The surface this antibody fragment covered had two parts: a short stretch of strand and, beside it, an alanine-rich helical face with acidic residues along it. It belonged to an HPr-rel-A system PqqD family peptide chaperone from Rhodospirillales.

Target sequence: MNEASHLWYVPESGSLVWRSFDSYSLLYNERSGNTHVLDPLSREILDLLQESPRDERALLQELTSLVGDDDPEALREAIGEALVAFDSAGLIFPAYHS

Starting antibody Fv: VH: EVQLLESGGGLVQPGGSLRLSCAVSGISITYYSFNWVRQAPGKGLEWIGIIYPDDSTSYATWAKGRFTISRDNSKNTVYLQMNSLRAEDTAVYYCARSPVGFLPPNGMDLWGQGTLVTVSS VL: DIQMTQSPSSVSASVGDRVTITCQSSPSDVIVLVSWYQQKPGKAPKLLIYENNILQSGVPSRFSGSGSGTDFTLTISSLQPEDFATYYCGGADISRFRLTFGGGTKVEIK

Modelled complex:
């Protein structure tokens, strides 16, 4: 099974505290006590996942619409790296249901 | 595979200028941030500055005004323009990528091999 | 710019030892996130730890980071021969978007 078939989600809101700067967002995770610094693309990805669960293909489609379609392969690679980083940090989780 | 290759180093006289290039292969630079870091011979690492995907920049206080970071996405290349060079600017200059996700400016997960700049009469 | 005071400047240890390296940031009213790097002679640095305690992909689990506020620690739980290197902390001032490296710690195998 490839990464595009996972639905990623952010656990219930209210535990993430945001502060924005010009080129970055600061994220404090009250559950872990960890602080993260997010670039604008990564912030948008996490915002989308906070709205509802999405797989990688849906993220690519939505972000292509937002940022323009200058280099979709570069965008796909960047989305994949952000998801790995978020998963490793415990910010997002795969949804498996049967 | 992904590689960063610095070039443009060499011998330059005090007061001179030099432009370094960081050619990136294996990935597009579009959505990543890039840092310049230097290391004088036998000394520690010194951060110079960063350029973000939106072309905004941030610099160490000592570098501001003398050093400028830019990039050209169509050439997949990041640049460091250095002006008013002094003997203490002699160092190996590295470019380094910050990954997408969390880490501009504090995580640099891919580094070039560096290019030597020598400032001497 | 913030200061990162790294200690010790060098340590001599045996294979299997636990090695601890510390960095302290100043001034204390700045929020700092720390990354840790390993550098071997003639090579570029390699990222080990970012955002204080997150292990970079591909880095052995004997490396760990801890700390918050102004005090940060890199720990090697069981030193291996390939860990002979110089280690640097990088402190990022997240409000001013500036990074400062510590002075480095040379780890020597007895």
């Amino acid at each position: 099974m490839n990464e595009a078939s996972h639905l990623w989600y952010v656990p219930e809101s209210g535990s993430l505290v945001w502060r924005s700067f010009d080129s970055y967002s600061l994220l404090y995770n009250e559950r872990s006590g960890n602080t993260h610094v997010l670039d604008p693309l990564s912030r948008e990805i996490l915002d989308l996942l906070q709205e509802s669960p999405r797989d990688e293909r849906a993220l690519l489609q939505e972000l292509t619409s937002l940022v323009g379609d200058d280099d979709p392969e570069a965008l796909r690679e960047a989305i994949g790296e952000a998801l790995v980083a978020f998963d490793s940090a415990g910010l997002i989780f795969p949804a498996y249901h049967s | 595979e992904v590689q960063l290759l610095e070039s443009g180093g060499g011998l330059v006289q005090p007061g001179g200028s030099l432009r370094l290039s960081c050619a990136v292969s294996g990935i597009s630079i579009t959505y990543y941030s890039f840092n310049w870091v230097r290391q004088a011979p036998g000394k520690g690492l010194e951060w110079i500055g960063i350029i973000y995907p939106d072309d905004s920049t941030s610099y160490a206080t000592w570098a501001k005004g003398r050093f400028t970071i830019s990039r050209d996405n169509s050439k997949n290349t990041v640049y460091l323009q250095m002006n008013s060079l002094r003997a203490e600017d002699t160092a190996v200059y590295y470019c380094a990528r910050s990954p997408v996700g969390f880490l501009p400016p504090n995580g640099m997960d891919l580094w070039g091999q560096g290019t030597l700049v020598t400032v001497s009469s | 710019d913030i200061q990162m005071t790294q200690s010790p400047s060098s340590v001599s240890a045996s294979v299997g030892d636990r090695v601890t390296i510390t960095c302290q940031s100043s001034p204390s009213d700045v929020i700092v996130l720390v990354s840790w790097y390993q550098q071997k002679p003639g090579k570029a640095p390699k990222l080990l730890i970012y955002e204080n305690n997150i292990l970079q992909s591909g880095v052995p689990s004997r490396f760990s980071g801890s700390g918050s506020g102004t005090d940060f620690t890199l720990t090697i739980s069981s030193l291996q021969p390939e860990d002979f290197a110089t280690y640097y902390c990088g402190g990022a001032d997240i409000s001013r978007f500036r990074l400062t490296f510590g002075g480095g710690t040379k780890v020597e195998i007895k």

All structures were modelled, and their effects on binding are estimates that no experiment has tested. H: and L: mark the antibody's heavy and light chains, each numbered sequentially, and unprefixed residues belong to the target. Each design was built on the best so far, which I'll call the reference.

## Design 1

We began with alanine in place of H:Ser98, which had no steady target contact, and asparagine in place of L:Glu51, which hydrogen-bonded to His36 and the Val37 backbone. My read of the prediction: probably a gain in affinity, and both substitutions were kept. L:Asn51 bonded to His36 and the Thr35 backbone, so a short, neutral amide may have suited this strand.

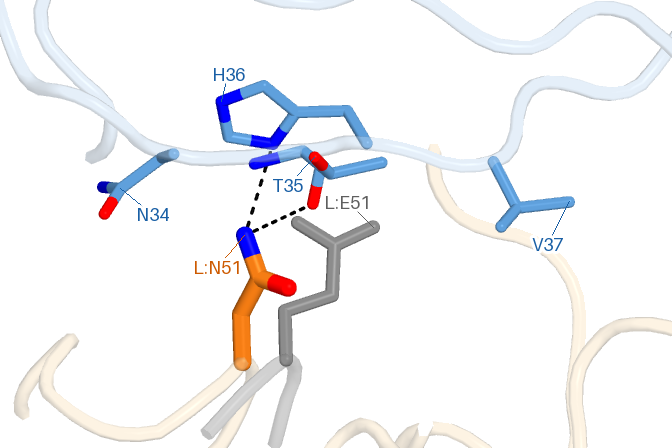
Asparagine (orange) in place of L:Glu51 (gray), with target residues Asn34 to Val37 in blue. These views use one predicted model apiece and draw its polar contacts as dashes; the description keeps to bonds found in a majority of the models.

## Design 2

Next came tryptophan in place of H:Tyr32, a hydrogen-bond partner of Glu81, and glutamate in place of L:Asn51, which bonded to Thr35 and His36. This variant was predicted to perform worse than the reference. Tryptophan lay against Glu77 and Ala78 without the Glu81 bond, and glutamate resumed its earlier contacts. Either could have been responsible.

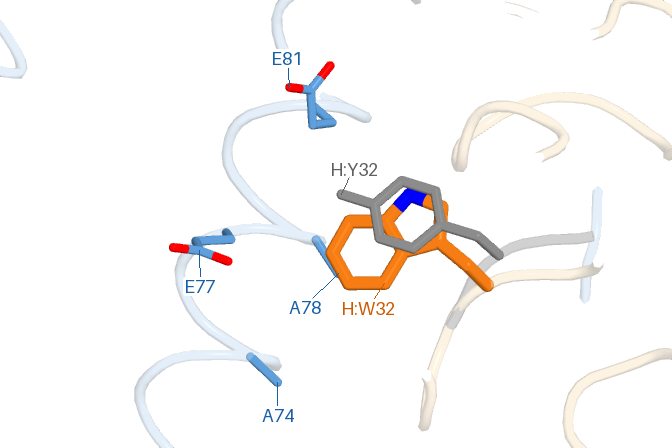
Tryptophan in place of H:Tyr32, with Glu77, Ala78 and Glu81.

## Design 3

What about glutamate in place of L:Asn51 alone, at Thr35 and His36? Judged against the reference, it diminished predicted binding. Glutamate still bonded to His36 but exchanged the Thr35 backbone for that of Val37, suggesting that asparagine's reach or neutrality fitted better.

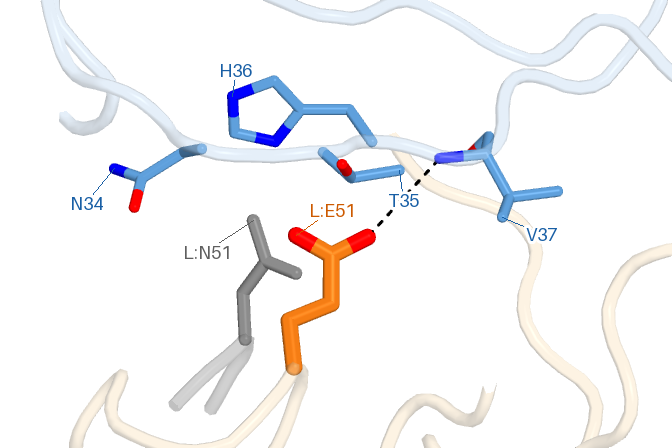
Glutamate in place of L:Asn51, with Thr35, His36 and Val37.

## Design 4

Glutamate in place of the strand-bound L:Asn51 returned, with asparagine in place of H:Tyr52 and serine in place of both H:Pro104 and L:Arg96, three residues then lacking steady contacts. Computed affinity improved, and all four were carried forward. L:Ser96 grazed Tyr24, L:Leu33 met Thr35, and the L:Ile94 backbone bonded to Tyr24. Since glutamate alone had hurt, the benefit probably came from among its companions.

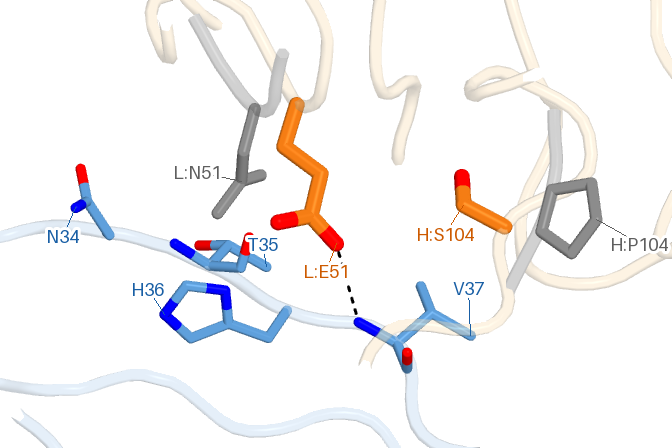
Glutamate in place of L:Asn51 and serine in place of H:Pro104, with Asn34 to Val37.

## Design 5

This design put phenylalanine in place of H:Gly101, whose backbone bonded to Ser42. It added tryptophan in place of L:Leu33, lysine in place of L:Ile54 and tyrosine in place of L:Phe97, which had touched Thr35, His36 (faintly) and Tyr24, respectively. My read: probably a large loss in predicted affinity. The model found no reliable binding arrangement, so crowding at the glycine position is only a guess.

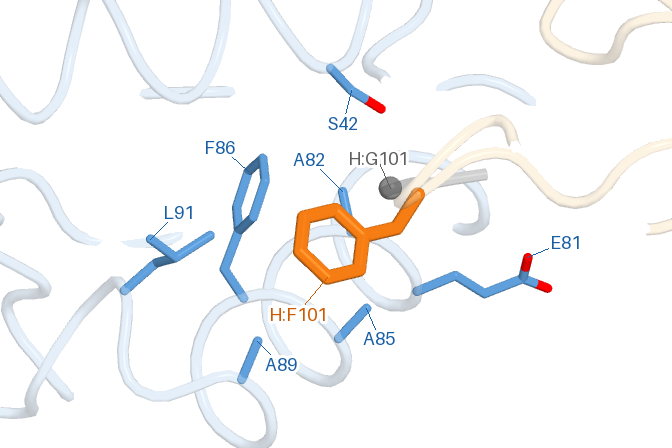
Phenylalanine in place of H:Gly101, with Ser42, Ala82 and Ala85.

## Design 6

Here we had threonine in place of H:Gly101, the Ser42 partner, and leucine in place of H:Phe102, which nestled among His36, Leu38, Ala85, Phe86, Ala89 and Leu91. With them came asparagine in place of the noncontacting H:Ser104 and tyrosine in place of L:Ile94, which touched Tyr24, Leu26 and Val37. In the model, this performed worse than the reference. Threonine met Ala82 and Ala85, tyrosine lost Leu26, and leucine merely brushed Val37. The vacated hydrophobic pocket was a plausible cause.

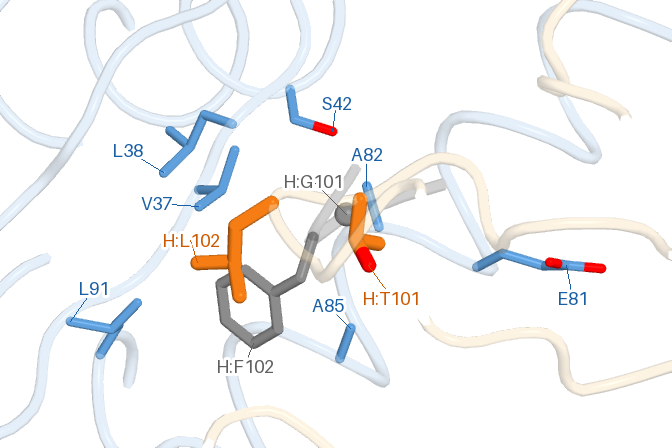
Threonine in place of H:Gly101 and leucine in place of H:Phe102, with Val37, Ser42 and Ala85.

## Design 7

Tryptophan in place of H:Tyr32, the Glu81 partner, was now paired with isoleucine in place of H:Pro99, which made no stable contact. Against the reference, the pair weakened predicted binding. Tryptophan again traded Glu81 for Glu77 and Ala78, while isoleucine stayed off the target. Their effects could not be separated here.

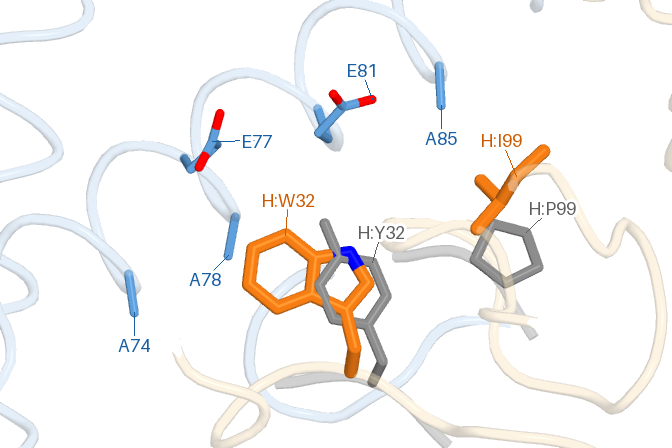
Tryptophan in place of H:Tyr32 and isoleucine in place of H:Pro99, with Glu77, Ala78 and Glu81.

## Design 8

Then came tryptophan in place of H:Tyr32 by itself, beside Glu81. Predicted affinity declined. This time the larger ring kept a hydrogen bond to Glu81 and also touched Glu77 and Ala78, so a missing bond could not explain the preference for tyrosine. Ring shape may have mattered.

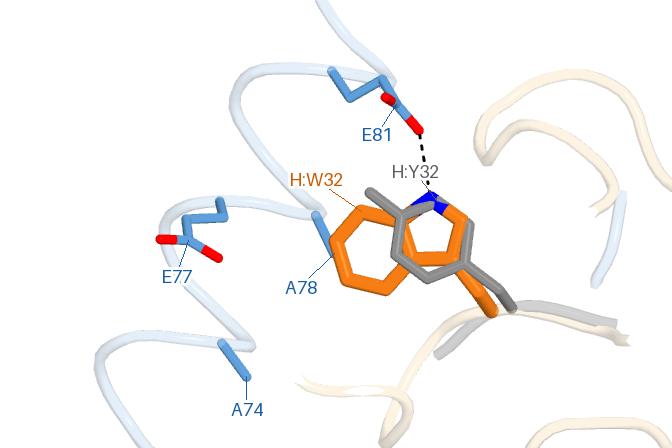
Tryptophan in place of H:Tyr32, with Ala74, Glu77, Ala78 and Glu81.

## Design 9

Arginine went in place of H:Tyr31, which rested on Leu41, Ala74, Leu75 and Ala78, and isoleucine in place of the pocket-filling H:Phe102. I read the prediction as a probable steep loss in affinity. Arginine formed a salt bridge with Asp69 but retained only Ala78 of the old contacts, and isoleucine just skimmed His36, Val37 and Ser42. The charge pair apparently could not repay the lost aromatic packing.

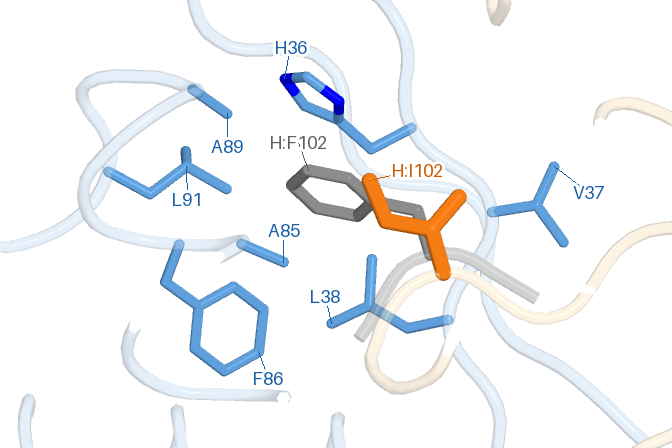
Isoleucine in place of H:Phe102, with His36, Leu38, Phe86 and Leu91.

## Design 10

Isoleucine in place of the noncontacting H:Pro99 was next tried alone. It was predicted to perform worse than the reference. Isoleucine found no partner, but contacts shifted elsewhere, with H:Val100 leaving Ala78 and L:Leu33 leaving Thr35. Proline may have helped shape this version of the loop.

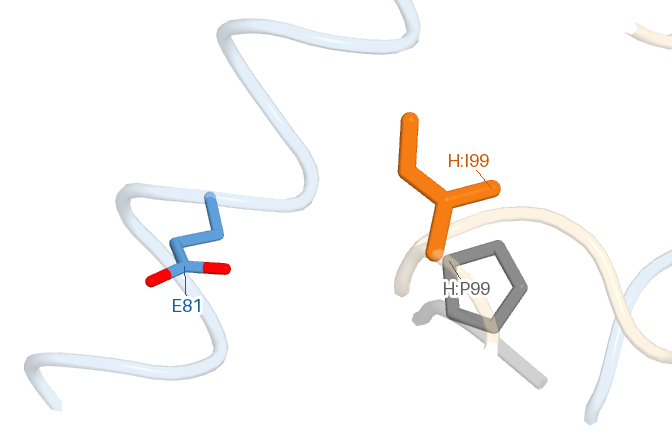
Isoleucine in place of H:Pro99, with Glu81.

## Design 11

This design combined isoleucine in place of both H:Pro99 and H:Pro105 with serine in place of both L:Ala92 and L:Arg98. None had steadily touched the target. Together they conferred better predicted binding and became the reference. The new residues made no steady contacts either, although H:Tyr32 gained Ala78 and H:Val100 moved to Glu81. I suspect the loops resettled, accommodating a substitution that had hurt alone.

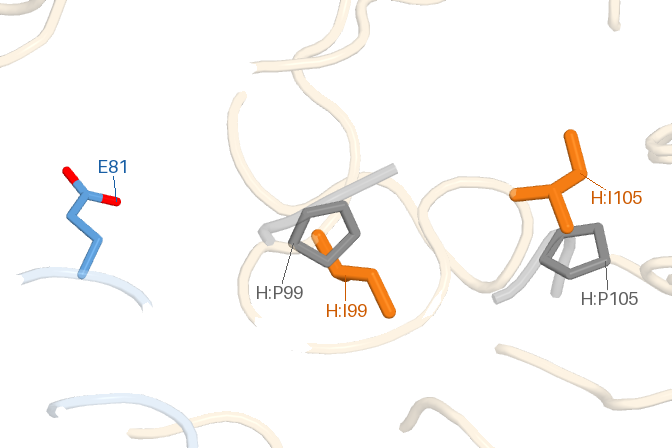
Isoleucine in place of H:Pro99 and H:Pro105, with Glu81.

## Design 12

Asparagine went in place of H:Leu103, which lay against Val37 and Asp39 and paired with the Val37 backbone. Three noncontacting sites also changed: phenylalanine in place of H:Asn52, alanine in place of L:Ser92 and arginine in place of L:Ser98. Computed affinity declined sharply. H:Asn103 kept the backbone pairing and added a bond to the Ser23 backbone. Burying a polar amide may have been costly, but the other substitutions could have contributed.

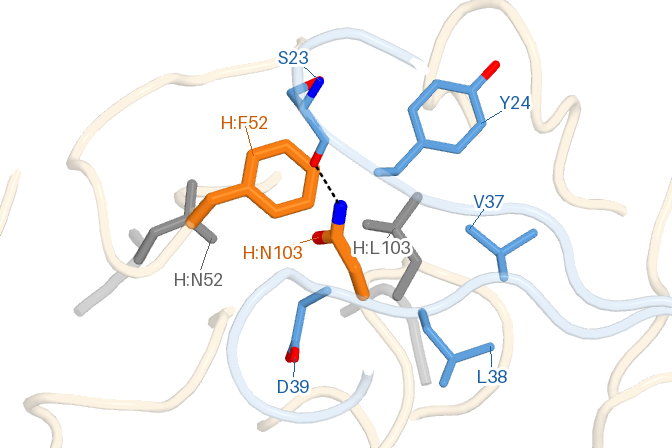
Asparagine in place of H:Leu103 and phenylalanine in place of H:Asn52, with Ser23, Val37 and Asp39.

## Design 13

Asparagine in place of H:Leu103, at Val37 and Asp39, now accompanied valine in place of H:Tyr32, at Ala78 and Glu81. My read: probably much lower affinity in the model. Valine lost steady contact, and asparagine held only Val37. Thinner packing on both helix and strand was the likely reason.

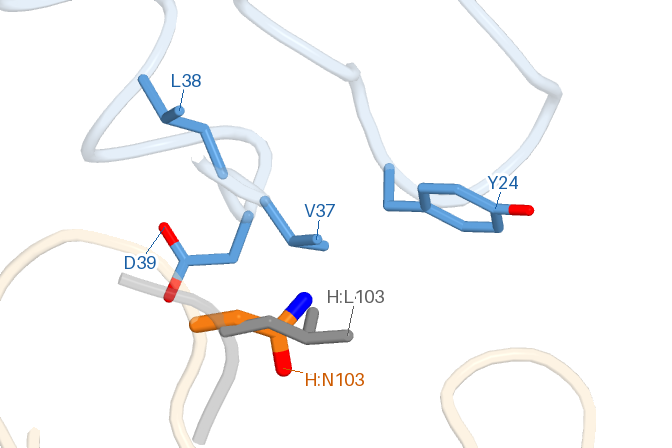
Asparagine in place of H:Leu103, with Tyr24, Val37 and Asp39.

## Design 14

Valine in place of L:Ile94 shortened a side chain resting on Tyr24 and Val37. It was predicted to perform on par with the reference and was not kept. Valine reached the same residues, so the extra carbon seemed dispensable.

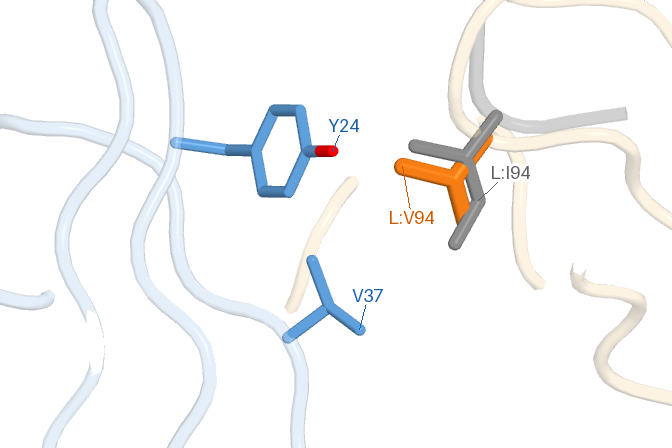
Valine in place of L:Ile94, with Tyr24 and Val37.

## Design 15

Phenylalanine went in place of L:Leu33, which by then touched only Val37. Judged against the reference, it improved predicted binding and was adopted. The ring spanned Thr35, His36 and Val37, probably covering the strand more fully than leucine could.

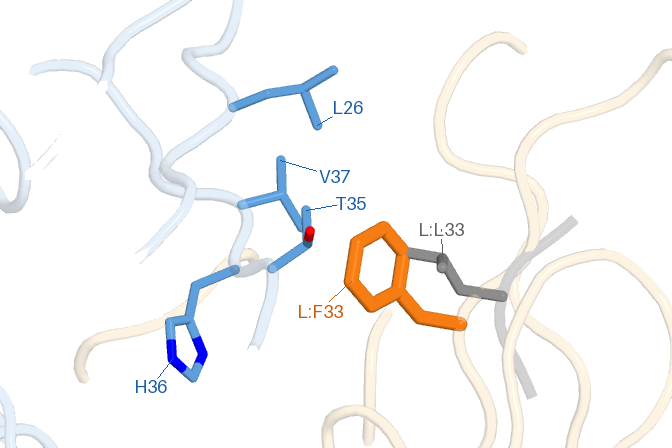
Phenylalanine in place of L:Leu33, with Thr35, His36 and Val37.

## Design 16

The heavy chain took aspartate in place of H:Thr30, which grazed Asp71 and Ala74, and phenylalanine in place of H:Tyr32, which bonded to Glu81. The light chain took serine in place of L:Glu51, bonded to His36 and Val37, and leucine in place of L:Ile54, lightly touching His36 and Ala89. Modelled affinity declined. Leucine sat more snugly, but aspartate faced the like charge of Asp71, phenylalanine lacked the hydroxyl for Glu81, and serine lost the strand. Any of those three might have been to blame.

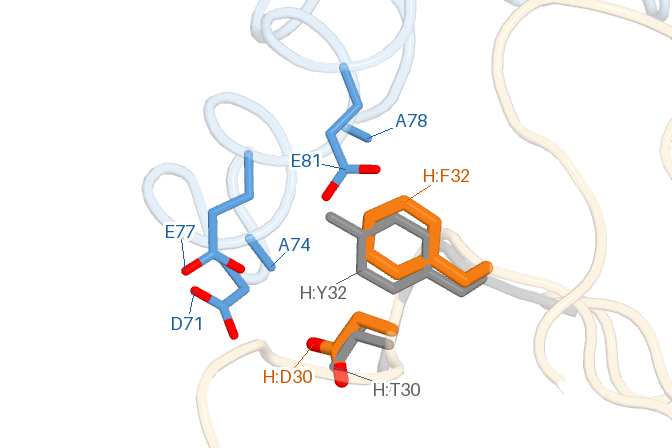
Phenylalanine in place of H:Tyr32 and aspartate in place of H:Thr30, with Asp71, Ala78 and Glu81.

## Design 17

Histidine went in place of H:Ser28, bonded to Asp71, and leucine in place of H:Val100, against Glu81 and Ala82. Along the strand at His36 and Val37 came leucine in place of L:Phe33 and glutamine in place of L:Glu51. My read of the prediction: probably a major loss in affinity. Histidine lay on Asp71 and Ala74, H:Leu100 reached Ala78, and both light-chain positions lost His36. H:Tyr32 also lost its hold on Ala78 and Glu81, perhaps displaced by H:Leu100, though no single cause was isolated.

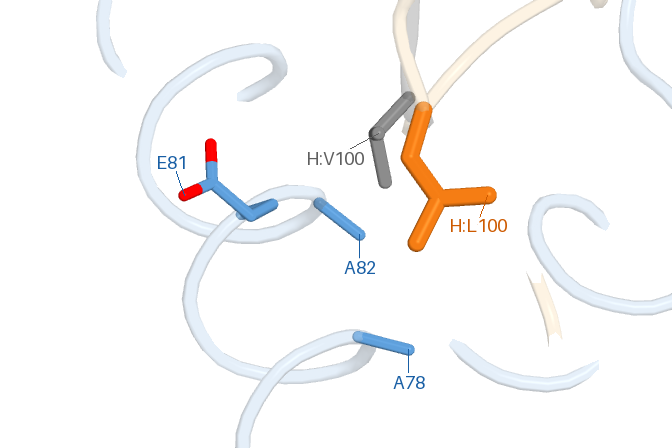
Leucine in place of H:Val100, with Ala78, Glu81 and Ala82.

## What the predictions favored

Design 15 was the best overall, with far better predicted binding than the start.

Its sequence: VH: EVQLLESGGGLVQPGGSLRLSCAVSGISITYYSFNWVRQAPGKGLEWIGIINPDDSTSYATWAKGRFTISRDNSKNTVYLQMNSLRAEDTAVYYCARAIVGFLSINGMDLWGQGTLVTVSS VL: DIQMTQSPSSVSASVGDRVTITCQSSPSDVIVFVSWYQQKPGKAPKLLIYENNILQSGVPSRFSGSGSGTDFTLTISSLQPEDFATYYCGGSDISSFSLTFGGGTKVEIK

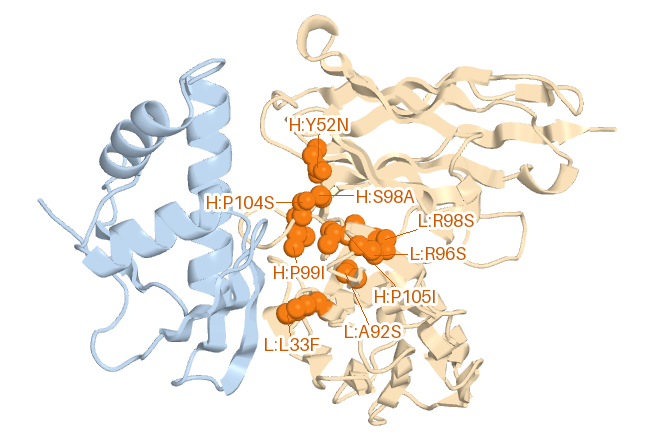
The final complex, with the target pale blue, the binder pale orange and side chains differing from the start as orange spheres.

The predictions favored an aromatic ring at H:Phe102, filling the pocket between strand and helix, flanked by a tiny H:Gly101 bonding to Ser42 and a hydrophobic H:Leu103 on Val37. Those preferences rested on combined substitutions. Single substitutions supported tyrosine over tryptophan at H:Tyr32, phenylalanine over leucine at L:Phe33, and either isoleucine or valine at L:Ile94. L:Glu51 supplied hydrogen bonds to the strand, although asparagine did better in the one direct comparison. On the helix, H:Tyr31 and H:Val100 provided packing, and H:Arg97 paired with Glu81.

The models argued for caution with bulk at H:Gly101, aliphatic replacements for H:Phe102, polar ones for H:Leu103 and negative charge near Asp71. They favored well-fitted rings and hydrogen bonds along the strand, with noncontacting loop positions best judged in combination.